Scientist: The target is the dual-action ribosomal maturation protein DarP from Xanthomonadales, or possibly one domain of it: MATTCRNPMSHDETDDVFDGPSRSQLRRDATAIFKLAETLAALTDAQLARIPLEADLLDEVRRTRAIHQPIARKRETQYLAKLLRRLESAEIDAVRTVLDISKQQSHRETAALHQLENLRDRLIAEGDSALDLVIAEHPSADRQHLRNLIRQANLEAKKQKPPRASRELFRILRQLHATPAVPE

The starting design is a 66-residue minibinder: QSRSEQKKLRFIKRYVKAQLKDLEKDIREAIRKSSGKSKAELRRQIEALIENYLRIIIEFIERMLQ

Where do they meet?

Colleague: Two binder helices cover a largely helical surface. On the first, Phe11 and Tyr15 lie against a nonpolar patch formed by target Pro52, Ala90, Ala94 and Val98. On the second, Ile56 and Phe60 meet target Ile101. At the rim, binder Lys7, Asp22 and Arg63 form salt bridges with target Glu88, Arg50 and Asp100, respectively. All structures and effects on binding here are a computer model's estimates, not measurements.

Scientist: What happens with p.Arg14Lys + p.Ala40Glu + p.Ala48Arg?

Colleague: Predicted affinity is essentially unchanged, so the starting sequence remains the working design. Like arginine, Lys14 rests on target Pro52 and hydrogen-bonds to the Leu53 backbone, and it also reaches Ile51. On the binder's second helix, Glu40 finds no lasting partner, while Arg48 only grazes target His177 and Ala178.

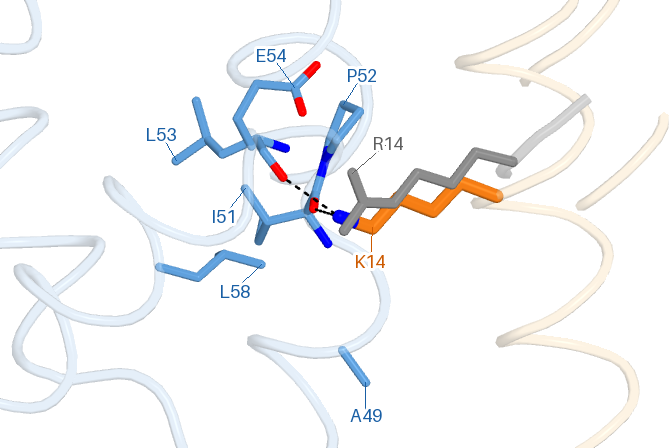
p.Arg14Lys near target Ile51, Pro52 and Leu53, with the old side chain gray, the new one orange and target residues blue. These views use one predicted model apiece and draw its polar contacts as dashes; the text follows the consensus of the predictions, so the two can differ.

Scientist: And p.Ile56Leu?

Colleague: This is predicted to boost binding, and it becomes the working design. Ile56 touches target Ile101 and Gln105; leucine keeps the Gln105 contact, and binder Gln19 gains a hydrogen bond to target Arg50. Leucine branches farther from the backbone and suits helices better, which may help the binder settle.

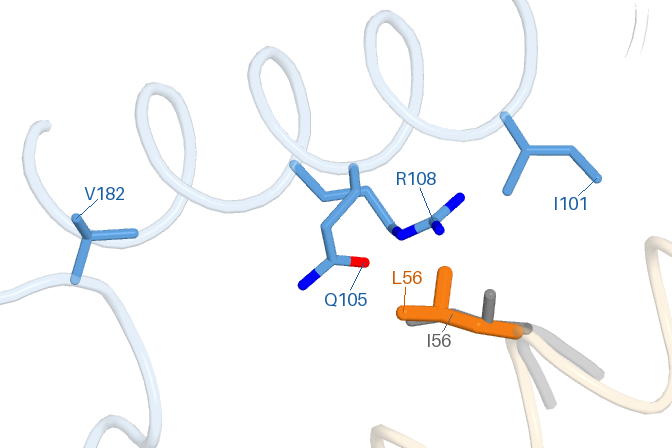
p.Ile56Leu beside target Ile101 and Gln105.

Scientist: What about p.Tyr15Phe + p.Lys33Asn?

Colleague: Predicted affinity is far lower, and no reliable binding arrangement emerges. In the working design, Tyr15 lies against target Arg50 and Val98, whereas binder Lys33 has no stable contact. That casts suspicion on losing the tyrosine hydroxyl, though this variant cannot separate the mutations.

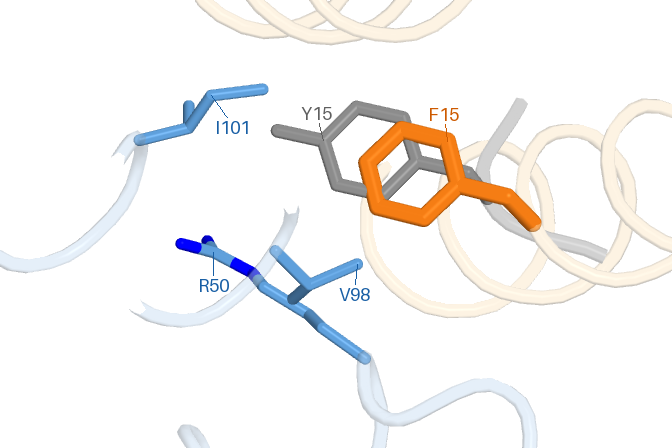
p.Tyr15Phe with target Arg50, Val98 and Ile101.

Scientist: How does p.Asn52Glu fare?

Colleague: The predicted effect is negative. Either side chain at this second-helix position hydrogen-bonds to target Gln105, so the extra length and charge bring no new partner. Binder Arg63 also loses touch with target Ile101, perhaps reflecting a small disturbance along the helix.

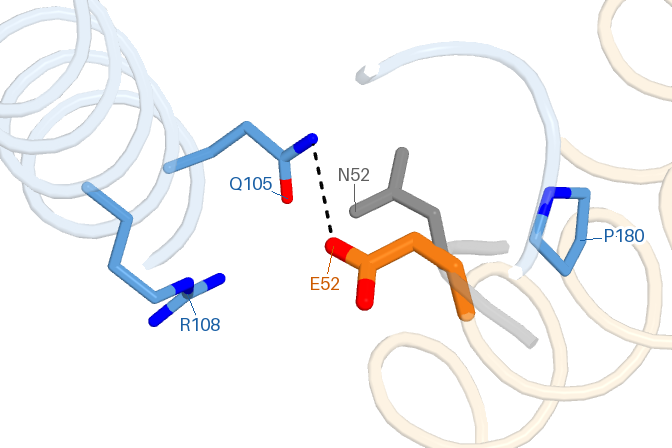
p.Asn52Glu near target Gln105 and Arg108.

Scientist: And p.Tyr15Ile + p.Asn52Leu?

Colleague: This variant is predicted to bind much more weakly, and its placement on the target is uncertain. Isoleucine lacks the ring that Tyr15 lays against target Arg50 and Val98, and leucine cannot make Asn52's hydrogen bond to target Gln105. Either loss could contribute.

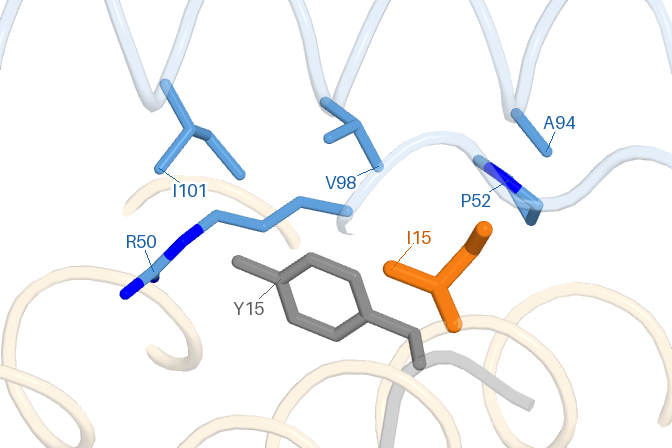
p.Tyr15Ile among target Arg50, Pro52 and Val98.

Scientist: What does p.Tyr15Met do alone?

Colleague: Predicted affinity decreases sharply, again without a dependable model of the complex. This time position 15 alone is responsible. Since the phenylalanine and isoleucine variants fare similarly, I infer that greasy bulk is insufficient. A flat ring with a polar tip may suit the space between the target's nonpolar Val98 and charged Arg50.

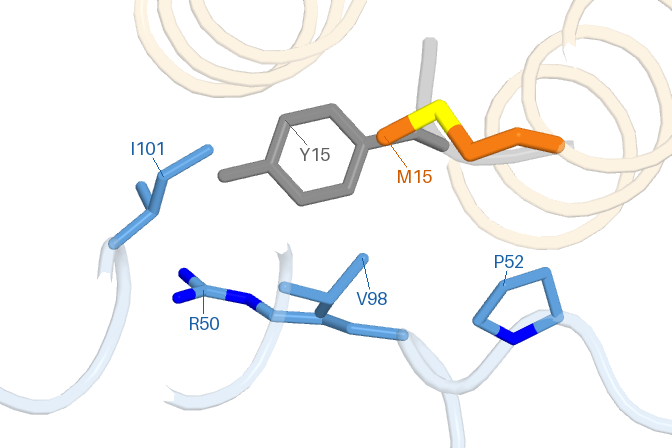
p.Tyr15Met with target Arg50 and Val98.

Scientist: Next, p.Arg14Val + p.Gln19Trp + p.Glu59Trp?

Colleague: The predicted effect is strongly negative, with no convincing docked structure. Valine cannot reproduce Arg14's hydrogen bonds to the target backbone at Ile51 and Leu53. Bulky rings replace Gln19, which hydrogen-bonds to target Arg50, and Glu59, which leans on target Ile101. Lost polar contacts and crowding are both plausible causes.

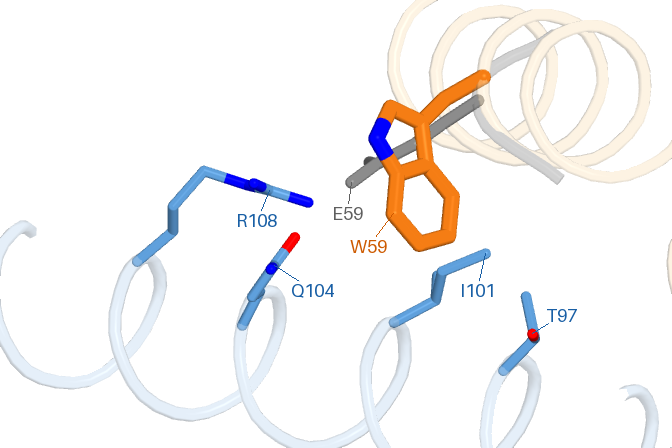
p.Glu59Trp near target Ile101 and Gln104, with the variant overlaid on the earlier design's pose.

Scientist: What comes of p.Phe11Leu?

Colleague: Predicted affinity holds about level, so the working design stays. Leucine keeps phenylalanine's contacts with target Ala90, Glu91 and Ala94 but misses Pro52. Binder Phe60 picks up target Ala94, while binder Gln19 lets go of target Arg50. An aromatic ring appears dispensable at position 11.

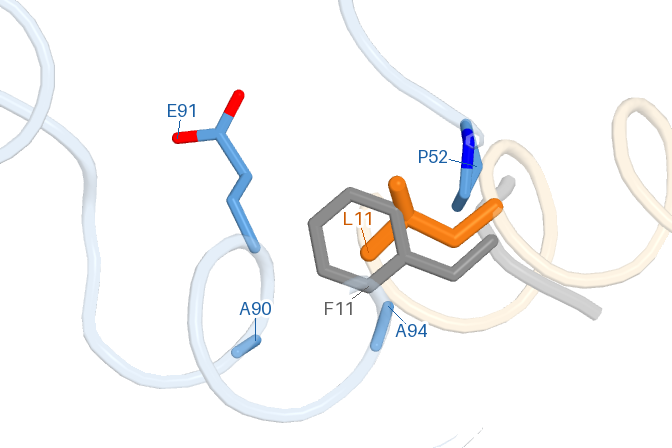
p.Phe11Leu with target Pro52, Ala90, Glu91 and Ala94.

Scientist: And p.Phe11Leu + p.Ala40Glu + p.Tyr53Lys together?

Colleague: Predicted affinity increases, and all three are carried into the working design. Leu11 now reaches target Pro52 as well, binder Lys7 switches its salt bridge from target Glu88 to Glu91, and binder Ala48 meets target Pro180. Binder Arg14 and Gln19 lose their hydrogen bonds to target Leu53 and Arg50. Glu40 has no steady partner, and Lys53, replacing a tyrosine that only brushes target Arg50, brings a like charge near it. These contacts do not clearly explain the gain, and no mutation can be singled out.

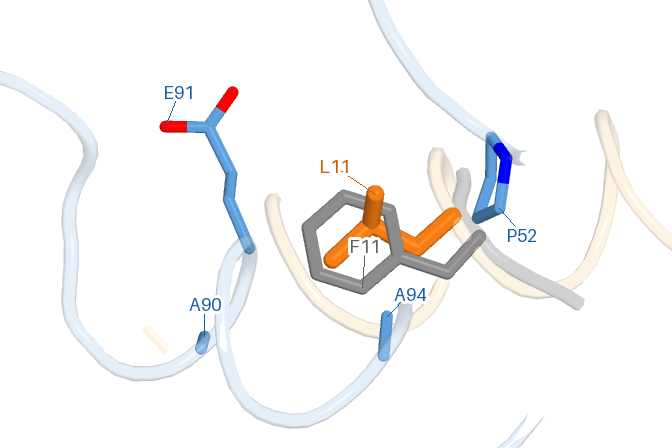
p.Phe11Leu against target Pro52, Ala90, Glu91 and Ala94.

Scientist: What about p.Asn52Asp?

Colleague: It is predicted to diminish binding. Asn52 now only skims target Gln105, and aspartate has no consistent contact at all. So faint a contact explains little, but a short, charged side chain may be costly to place near the target without a partner.

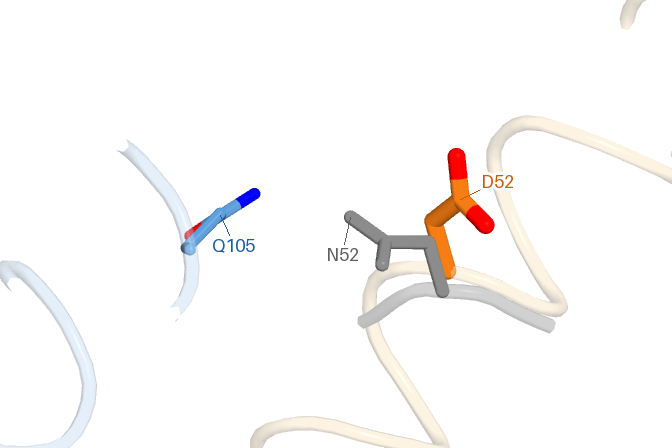
p.Asn52Asp beside target Gln105.

Scientist: How about p.Arg3Lys + p.Gln45Asn + p.Glu59Arg?

Colleague: Predicted affinity is much lower. Lys3 loses arginine's salt bridge to target Glu88, and the shorter Asn45 gives up target Ala178 for a glancing touch on Pro180. Arg59 still rests on target Ile101 but puts positive charge near target Arg108, although binder Arg55 moves clear of that residue. The penalty may be shared.

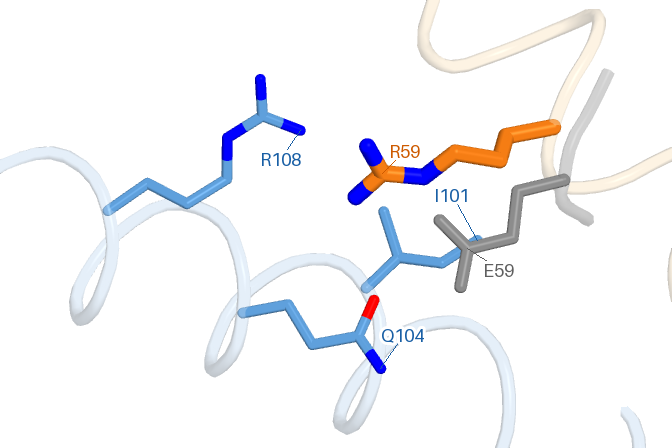
p.Glu59Arg near target Ile101 and Arg108.

Scientist: And p.Glu59Phe?

Colleague: The variant is predicted to bind more weakly. Phenylalanine touches target Ile101 as glutamate does, but neighboring binder Phe60 loses its own contact there, so the rings may compete. Glutamate's charge may also suit the vicinity of target Arg108, which would fit the tryptophan and arginine variants too.

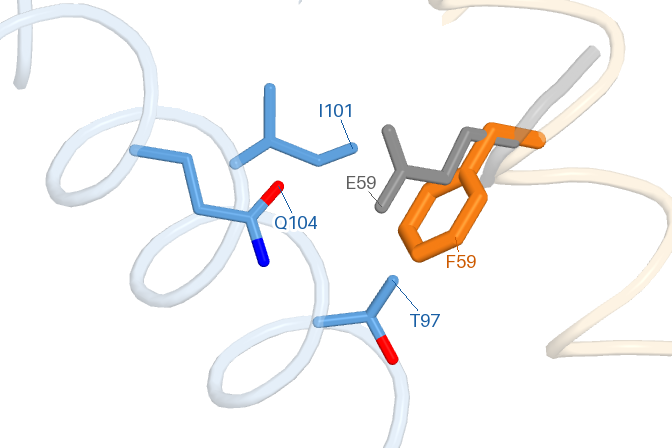
p.Glu59Phe with target Thr97, Ile101 and Gln104.

Scientist: What follows from p.Arg44Gln + p.Asn52Lys + p.Met64Leu?

Colleague: Predicted affinity decreases. Arg44 lies along target Thr179 and hydrogen-bonds to the Pro180 backbone; glutamine does neither. Leu64 scarcely reaches target Ala94, where methionine makes good contact. Binder Leu56, which touches target Ile101 in the working design, slips off it. Lys52 gains contact with target Gln105 and a salt bridge to Glu109, but apparently cannot offset the losses.

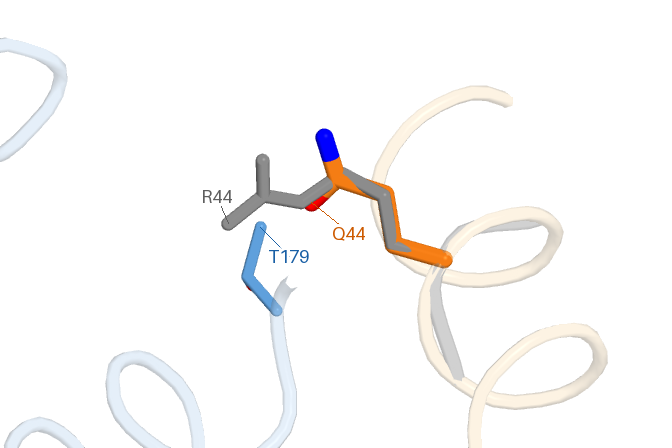
p.Arg44Gln near target Thr179, with the old binder overlaid on the new pose.

Scientist: Then p.Arg14Lys + p.Asp22Glu?

Colleague: The predicted effect is positive, and both join the working design. Lys14 retains arginine's contact with target Pro52 and its current salt bridge to Glu54. Glu22 preserves the bridge to target Arg50, while binder Lys53 no longer sits close to that positive charge. Glutamate's longer reach and greater helix preference may help, but neither mutation is tested alone.

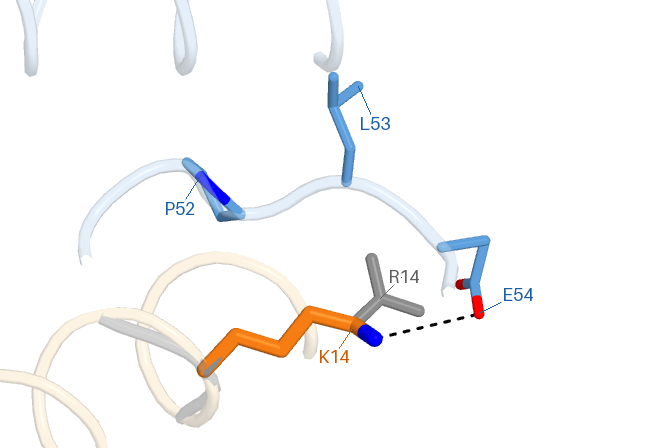
p.Arg14Lys beside target Pro52, Leu53 and Glu54.

Scientist: What about p.Lys33Asn + p.Asn52Glu?

Colleague: There is little change in predicted affinity, and neither mutation is kept. Asn33 just brushes target Gln175. Glu52 forms a salt bridge with target Arg108, but binder Leu56 loses target Ile101, so the effects may cancel. That bridge is absent from the earlier glutamate variant, which might explain the different outcomes.

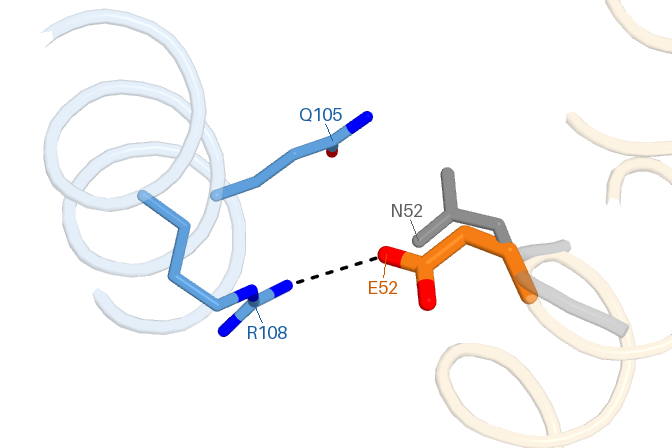
p.Asn52Glu with target Gln105 and Arg108.

Scientist: And p.Lys8Tyr + p.Leu11Thr?

Colleague: These are predicted to diminish binding greatly, and the binder shifts position. Unlike lysine, Tyr8 engages the target, touching Ala90 and hydrogen-bonding to Asp93. However, Thr11 keeps only target Ala90, abandoning Pro52, Glu91 and Ala94, and binder Lys14 also leaves Pro52. Threonine is probably too small and polar for this patch, though Tyr8 could contribute to the shift.

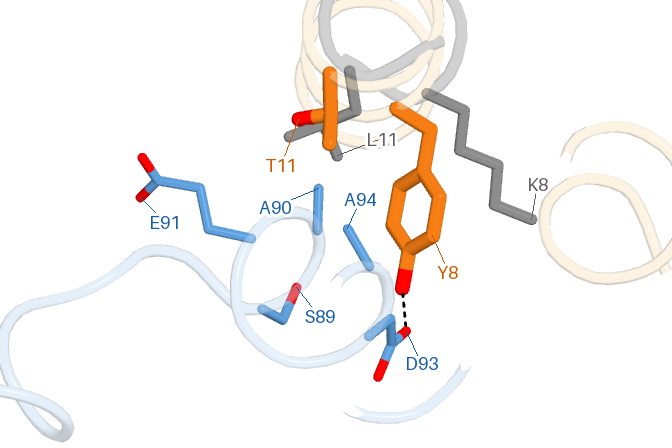
p.Lys8Tyr + p.Leu11Thr near target Ala90, Asp93 and Ala94, with the old binder overlaid on the new pose.

Scientist: Which design comes out best overall?

Colleague: The one carrying p.Phe11Leu + p.Arg14Lys + p.Asp22Glu + p.Ala40Glu + p.Tyr53Lys + p.Ile56Leu. It is predicted to bind far more tightly than the start, with a confidently modelled interface: QSRSEQKKLRLIKKYVKAQLKELEKDIREAIRKSSGKSKEELRRQIEALIENKLRLIIEFIERMLQ

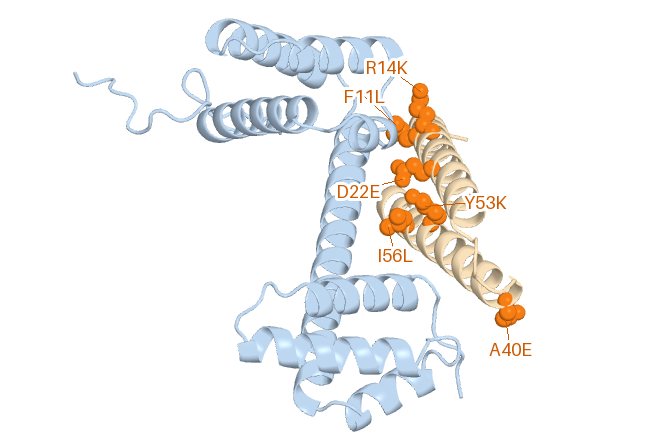
The whole final complex, with the target pale blue, the binder pale orange and side chains that differ from the start as orange spheres.

Scientist: So what does this target want from a binder?

Colleague: The predictions favor a nonpolar center with well-placed charges around it. On the binder's first helix, that means leucine or phenylalanine at 11, covering target Pro52, Ala90 and Ala94, and tyrosine at 15 against target Val98. On the second, Leu56, Phe60 and Met64 cover the target strip from Ile101 to Ala94, although Phe60 is never varied.

At the rim, they favor long, positive side chains at binder 7, 14 and 63, facing target Glu91, Glu54 and Asp100. Glutamate suits binder 22, opposite target Arg50, and 59, beside target Ile101. Binder Arg44 reaches the backbone of target Pro180, and nothing tried clearly improves on binder Asn52.

They argue against replacing Tyr15, putting aspartate at 52 or adding an aromatic ring at 59. With less certainty, since other mutations accompany them, they also disfavor a small polar residue at 11 and a positive charge at 59. A new salt bridge or hydrogen bond brings no predicted gain in the variants where nonpolar packing is lost at positions 11 or 56.